Q: The target is a biotin/lipoyl-binding protein from Bacteroidota, possibly one domain of it: MISENMKVNVNDGQFEFTNLNPQDLDIVKADNGQYHILHNNKSFLAEILEVDFVEKTFVIKVNGDTFSLKISDEYEQLVEKLGLSVDQHEVIKDIVAPMPGLILNVLAEPGQEIEKGDQLLILEAMKMENVIKSPGKGSIKSIEVSEGQAVEKGQLLIILD

The starting design is a 63-residue minibinder: QEEEEEEEESEEERLARMLREAAENPPEGPPTPEDMAQAVAQMAARMYYLYRYFPEALRRFLQ

The two are predicted to dock like this:
């Protein structure tokens, strides 16, 4: 099966975990949208508060405490190890839908100059609002979707210059 | 006149797994902040993995 070397930073680096096996998790969905996690013979009650799969950020509440998480893949880890700035510009590609859903808001405009983290769209998916943010610096050529429109995974949302 | 009421495979499998894990790694007390952070880190990794490779499974996980 597919294996990736993922690094997870929790609370802006307060905790950091590497070499996580995503398939080795004992989790059961409970009533009211919460999850029971069994890990290292301990039980946890978790609730998902925010998810951004494009930025790989998560906000999860566990036993009453809230944790902010950021996942780094091997490419992002290599950039960090080489001492490159996380604010360094990358050539960004057109913005596509990361999952099926409904466009709730279009925040971006054609001709707009954007930078990493700028909010471009809000997508309702899996009963949650997902903020679609710019992955880097660029300029918007055109917006291919409208508020209220249903989109599929991979559907073109914004064309960049 | 006994009835068979022990055919609940998923509960027994879950309990057997819990007992096996407890025997190998006995509880050391209430969860610490690091324990909680590790559990949610594993959960986030699971969600991202499903997002990348098994989107139907992610949908069911989050429903």

Where do they meet?

A: The binder's second helix lies along a largely hydrophobic surface formed by target strand residues, including Phe17, Ile27, Ile37, Phe44, Phe58 and Phe67. Its third helix reaches target Tyr35 and Phe53, and its first touches target Val28. All structures and binding effects here come from prediction, so they are plausible estimates rather than measurements.

Q: What do the replacements Leu62Glu and Gln63Lys do at the binder's tail?

A: Leu62 rests on target Met126, and Gln63 makes a backbone hydrogen bond with target Lys29. Predicted affinity falls, so the starting design stays. Both new residues only graze the target, and losing the hydrophobic contact, the bond or both may be responsible.

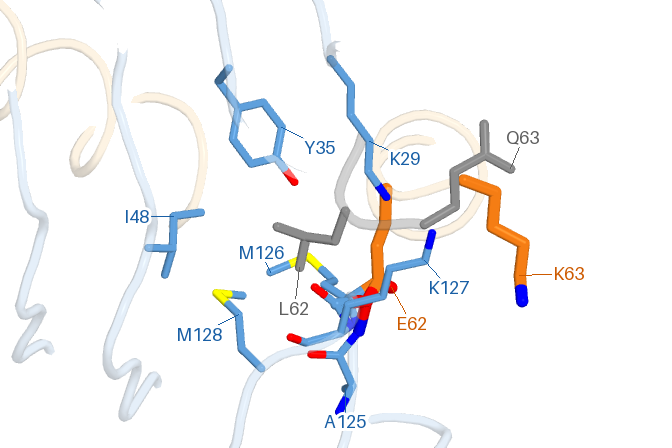
Leu62Glu and Gln63Lys near target Lys29, Tyr35 and Met126, with old side chains gray, new ones orange and target residues blue. Throughout, dashed lines are the polar contacts of just the one model drawn; the text counts only contacts that most of the models share.

Q: What about Glu21Leu with Phe54Leu?

A: Neither original residue, in the first helix and a loop respectively, has a steady target contact. Predicted affinity is about the same, and the starting design is retained. The leucines make no steady contact either, which probably explains the indifference.

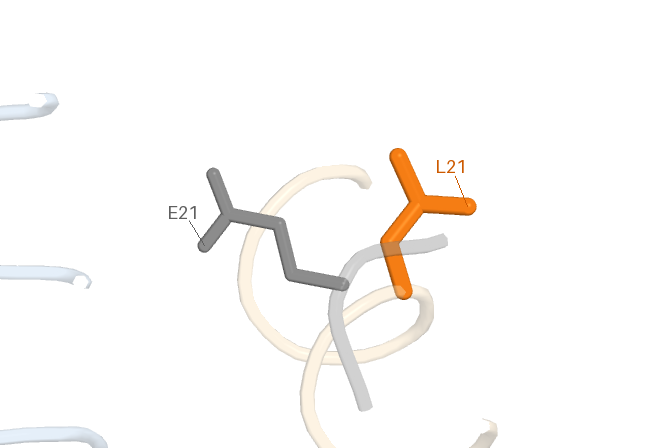
Glu21Leu, with no target residue close enough to be drawn.

Q: How does Leu15Phe with Gln38Glu fare?

A: Leu15, in the first helix, has no lasting hold on the target, while Gln38, in the second, lies against target Phe17 and His39. The modelled interface improves, making this the best design so far. The new phenylalanine covers target Asp26, Ile27, Val28, His36 and Leu38, and Glu38 keeps the glutamine's partners. The ring seems to reach a patch that leucine misses, though this variant cannot separate the two replacements.

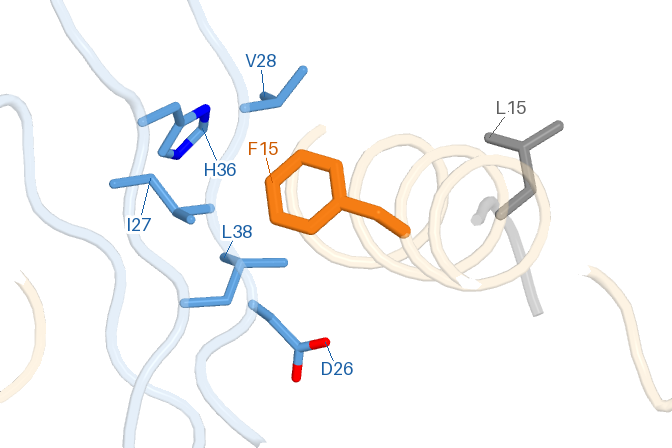
Leu15Phe beside target Asp26, Ile27, Val28, His36 and Leu38.

Q: And adding Leu19Phe and Pro27Asp?

A: Leu19, one turn along the first helix, brushes target His36 and Leu38, and the loop residue Pro27 has no steady partner. This variant is expected to be a stronger binder, and both replacements carry forward. Phe19 settles against target His36, Ile37, Leu38, Ser43 and Leu45, while Asp27 just reaches target Asn41. Broader packing by the ring is a plausible cause, although the aspartate may contribute.

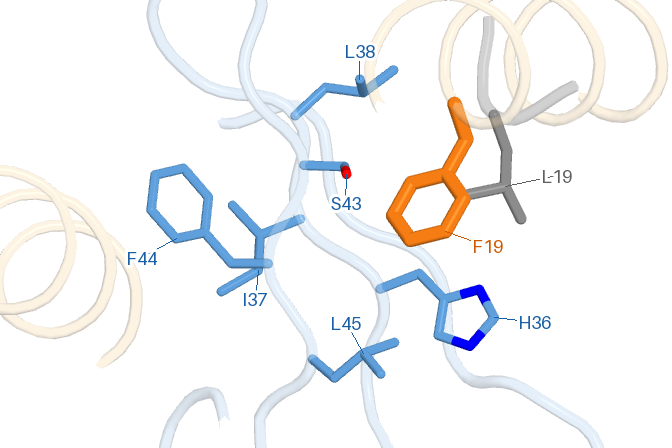
Leu19Phe beside target His36, Ile37, Leu38, Ser43, Phe44 and Leu45.

Q: What happens with Gln42Glu alone?

A: Gln42, in the second helix, touches target Leu20 and Leu25. Predicted affinity rises, and this becomes the best design so far. Glu42 keeps those neighbors, adds target Asn21 and His39, and hydrogen-bonds to the Asn21 backbone, as the glutamine does in the starting design. A carboxylate accepts hydrogen bonds well, so it may hold this spot more steadily. Elsewhere, binder Glu11 gains a salt bridge to target Lys127.

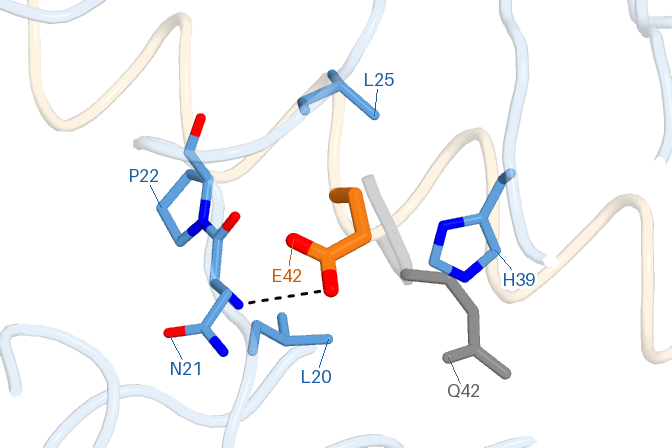
Gln42Glu among target Leu20, Asn21, Pro22, Leu25 and His39.

Q: What comes of Ala22Trp with Glu34Met?

A: Ala22, in the first helix, sits against target Lys42 and Ser43, and Glu34, in the second, against target Phe15. The modelled interface deteriorates, and neither replacement is kept. Met34 adds target Phe17, but Trp22 loses the alanine's partners and only skims target Asn41. Tryptophan may be too bulky for so close an approach.

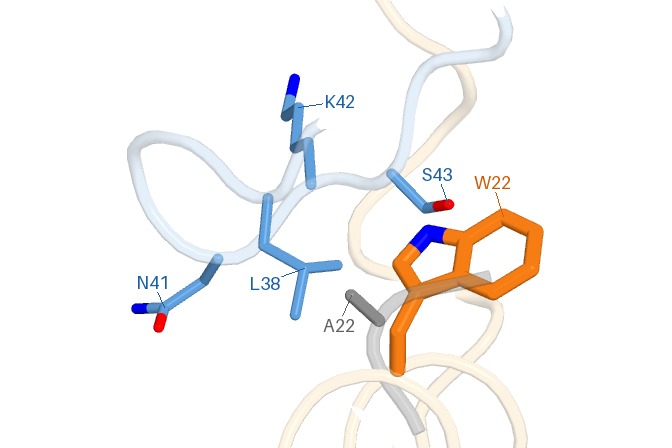
Ala22Trp near target Leu38, Asn41, Lys42 and Ser43.

Q: How about Phe19Ile and Tyr51Asp?

A: Phe19 spans target His36 to Leu38 and Ser43 to Leu45, while Tyr51, in the second helix, leans on target Phe53. Predicted affinity falls sharply, so the Gln42Glu variant remains the best design so far. Ile19 makes only glancing contact with target Leu38 and Ser43. Asp51 still touches target Phe53 and gains a salt bridge to target Lys153, which apparently cannot make up for removing both rings.

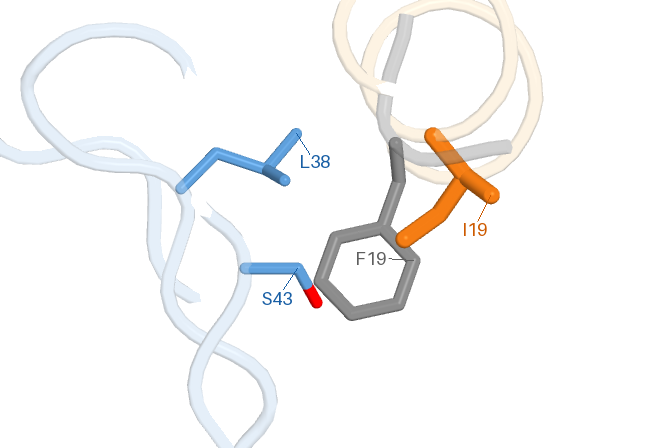
Phe19Ile near target Leu38 and Ser43.

Q: What do Tyr48Trp and Glu56Phe change?

A: Tyr48, in the second helix, contacts target Met6, Lys56, Ile71 and Asp73 and hydrogen-bonds to target Glu76. Glu56, in the third, forms a salt bridge with target Lys133. The variant is expected to be a weaker binder and is set aside. Trp48 picks up target Phe53 but loses Asp73 and the hydrogen bond, and Phe56 finds no stable partner. The lost polar interactions probably outweigh the added bulk.

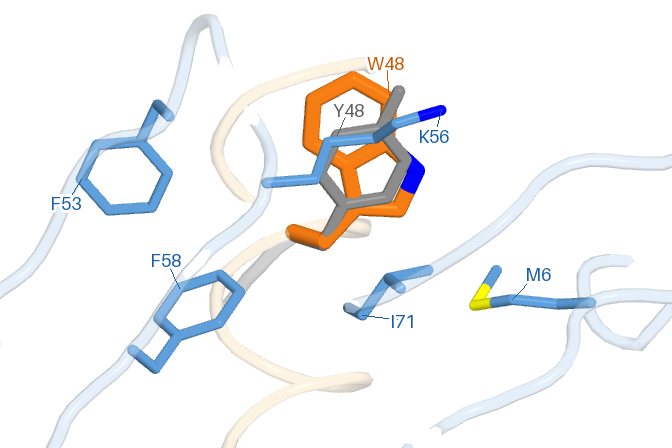
Tyr48Trp among target Met6, Phe53, Lys56, Phe58 and Ile71.

Q: And Phe15Ile with Glu38Arg?

A: Binder Phe15 covers target Asp26 to Val28 and His36 to Leu38, and Glu38 lies on target Phe17 and His39. The modelled interface deteriorates greatly, and the pair is dropped. Ile15 retains only target Val28, suggesting that a short, branched side chain cannot span the patch. Arg38 keeps the same neighbors, so contacts do not reveal what its reversed charge costs.

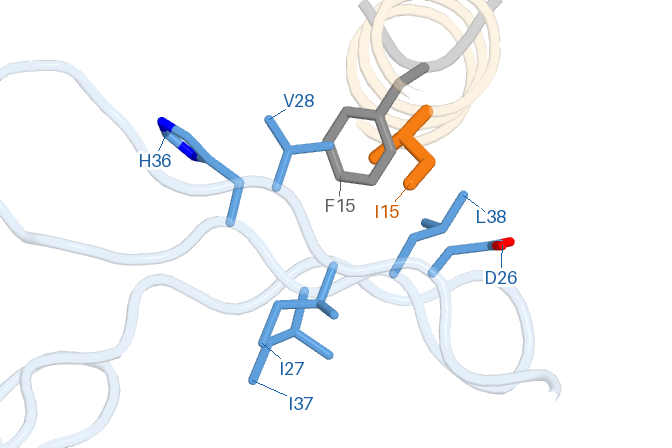
Phe15Ile beside target Asp26, Ile27, Val28, His36, Ile37 and Leu38.

Q: What if Phe15Leu and Phe19Leu restore the original leucines?

A: The two rings share target His36, Ile37 and Leu38. Predicted affinity falls, so the phenylalanines stay. Leu15 touches only target His36, and Leu19 has no steady contact. Because Asp27, Glu38 and Glu42 remain in the binder, this shows that the rings contribute as a pair, probably through their broad, flat surfaces.

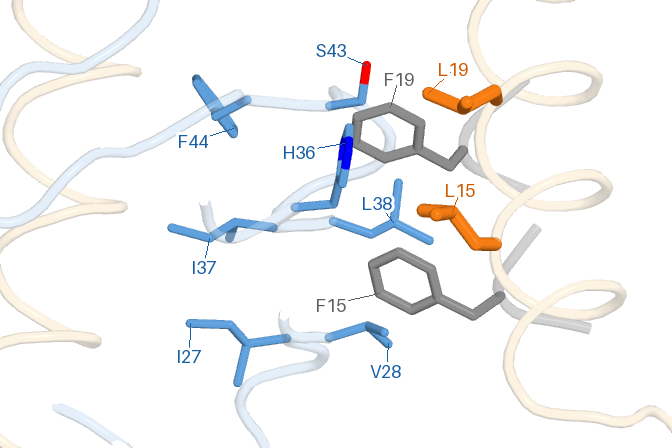
Phe15Leu and Phe19Leu near target Ile27, Val28, His36, Ile37, Leu38, Ser43 and Phe44.

Q: What does Met43Lys do on its own?

A: Met43 points from the second helix into a pocket of target Ile27, Tyr35, Ile37, Ile48 and Ile60. A much weaker binder is expected, and the best design so far is unchanged. Lys43 holds on to only Ile27 and Ile37. Lysine resembles methionine in length and flexibility, but its charge is presumably costly among these nonpolar side chains.

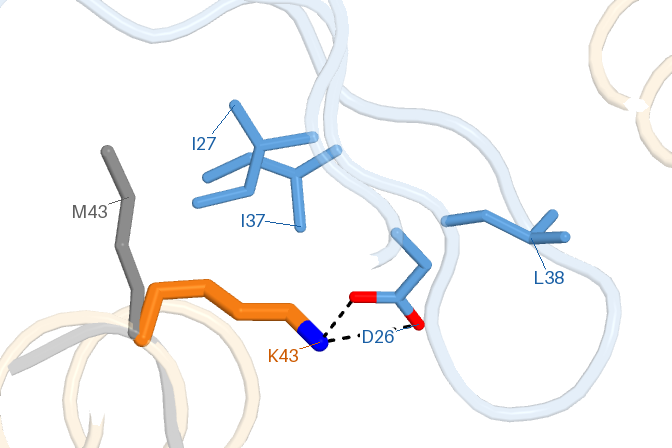
Met43Lys near target Asp26, Ile27, Ile37 and Leu38.

Q: How do Phe15Thr and Tyr51Phe turn out?

A: Binder Phe15 lies across the patch around target Val28 and His36, and Tyr51 touches target Phe53. Predicted affinity falls, and neither is adopted. Phe51 keeps its partner and adds target Met99 and Met126, whereas Thr15 has no lasting contact. The small, polar threonine looks the likelier cause.

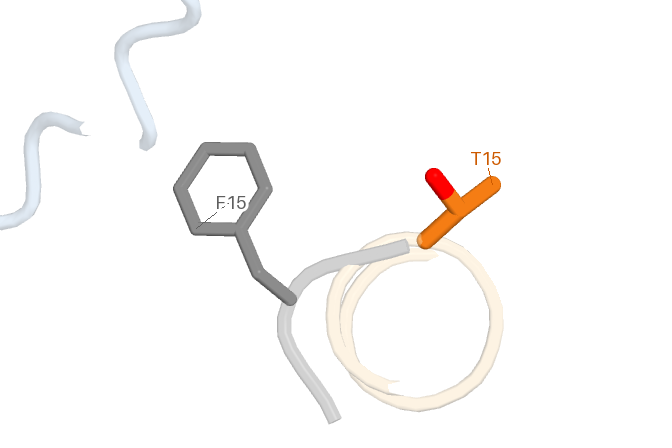
Phe15Thr, with no target residue close enough to be drawn.

Q: What about Val40Ile with Met43Tyr?

A: Val40, in the second helix, nestles against target Ile60, Val62, Phe67 and Leu69, beside the pocket holding Met43. The modelled interface deteriorates severely, so both original residues stay. Ile40 keeps the same partners, while Tyr43 gains target Leu25 and Ala46 and loses Ile60. Both replacements add volume, so crowding is plausible, as is a poor fit for tyrosine's hydroxyl.

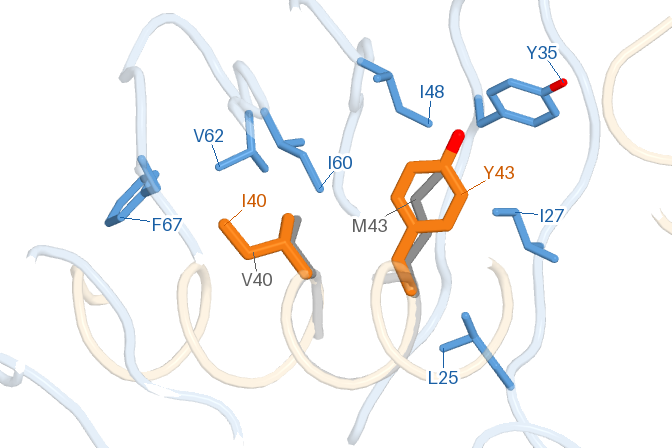
Met43Tyr and Val40Ile among target Leu25, Ile27, Tyr35, Ile48, Ile60, Val62 and Phe67.

Q: And Glu38Asp with Phe61Ile?

A: Glu38 touches target Phe17 and His39. Phe61, in the third helix, lies on target Ile27 and Tyr35, with a backbone hydrogen bond to Tyr35. Predicted affinity falls steeply, and the variant is discarded. Asp38 keeps its neighbors, but Ile61 loses the bond and only brushes target Lys29 and Tyr35. That may loosen the third helix, and aspartate's poor helix-forming tendency could add to the cost.

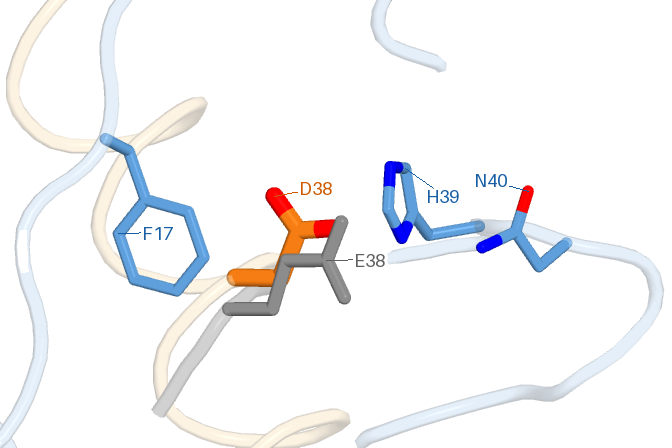
Glu38Asp near target Phe17, His39 and Asn40.

Q: What happens with Phe15Met alone?

A: The binder's ring here bridges the target strands carrying Val28 and His36. This variant is expected to be a weaker binder, so phenylalanine stays. Met15 makes no steady contact, and binder Phe19 loses target Ile37. This isolates position 15 and, together with the leucine, isoleucine and threonine variants, suggests that the flat ring matters beyond hydrophobicity alone.

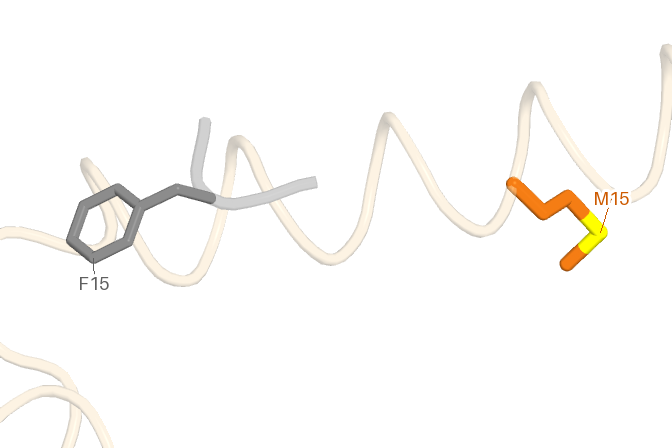
Phe15Met, with no target residue close enough to be drawn.

Q: How do Arg52Pro and Phe54Gln fare?

A: Arg52, late in the second helix, forms a salt bridge with target Asp73. Phe54, free of steady contacts at the start, now rests on target Pro98, Met99 and Asn130. The modelled interface deteriorates badly, and neither replacement survives. Pro52 touches target Lys153 but loses the salt bridge, and Gln54 disengages. Proline lacks a backbone amide hydrogen, so it may also distort the helix.

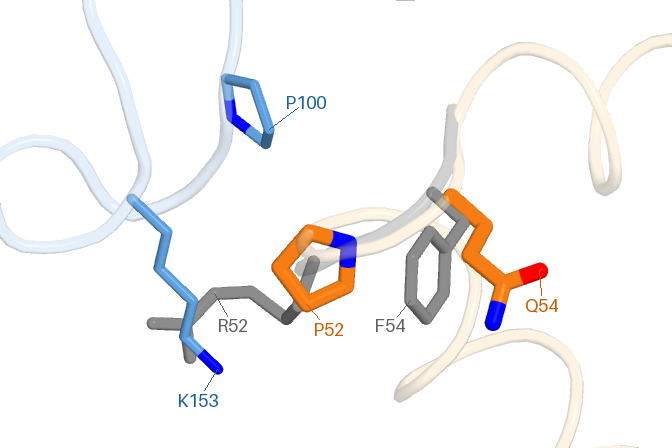
Phe54Gln and Arg52Pro near target Pro100 and Lys153.

Q: What about Ala41Val with Phe61Leu?

A: Ala41, in the second helix, fits against target Val8 and Phe17, and Phe61 against target Ile27 and Tyr35. Predicted affinity falls, leaving the best design so far in place. Val41 adds target Leu20, and Leu61 keeps both partners and the backbone bond, so these contacts do not explain the result. Valine may crowd the site, or leucine may cover it less fully.

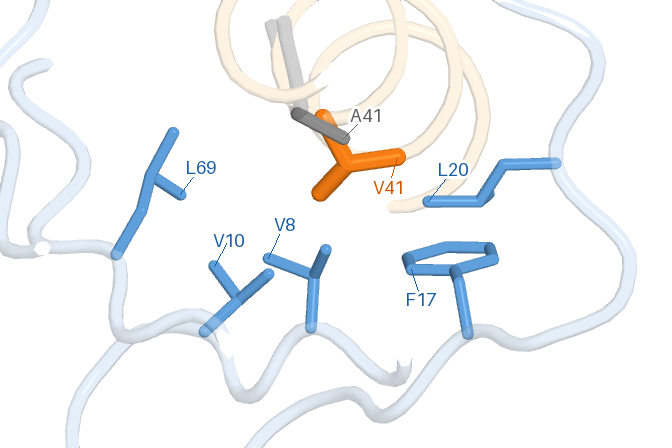
Ala41Val among target Val8, Val10, Phe17, Leu20 and Leu69.

Q: Which design is best overall?

A: The one carrying Leu15Phe, Leu19Phe, Pro27Asp, Gln38Glu and Gln42Glu. It is expected to be a much stronger binder than the starting design, and its interface is modelled with confidence.

Its sequence is: QEEEEEEEESEEERFARMFREAAENPDEGPPTPEDMAEAVAEMAARMYYLYRYFPEALRRFLQ

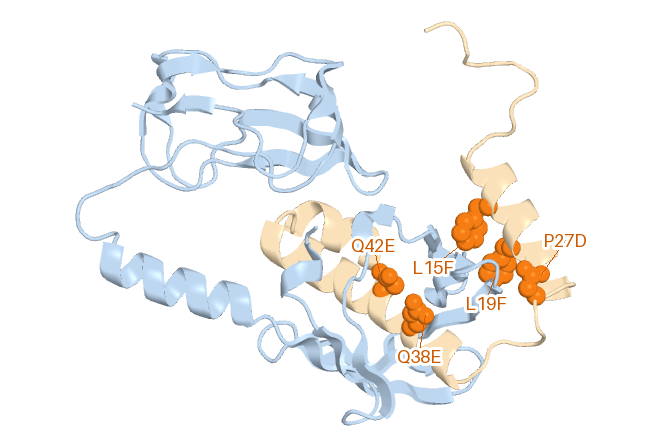
The final complex, with the target pale blue, the binder pale orange and side chains that differ from the start as orange spheres.

Q: What does this target want from a binder?

A: The predictions favor a closely fitting hydrophobic second helix, with flexible, uncharged Met43 in the pocket by target Ile27 and Ile37, flanked by compact Val40 and Ala41. They favor phenylalanines at binder positions 15 and 19, over the strand carrying target His36 and Leu38, and glutamate at 42, by the target Asn21 backbone. Evidence from paired replacements also supports keeping the binder's Phe54 and Phe61 rings, Tyr48's hydrogen bond to target Glu76, and the salt bridges from Arg52 and Glu56 to target Asp73 and Lys133.

They disfavor a positive charge at binder position 43 and the nonaromatic side chains tried at 15. Less certainly, they warn against losing the ring at 19, adding bulk at 22 or 40 to 43, and putting proline at 52.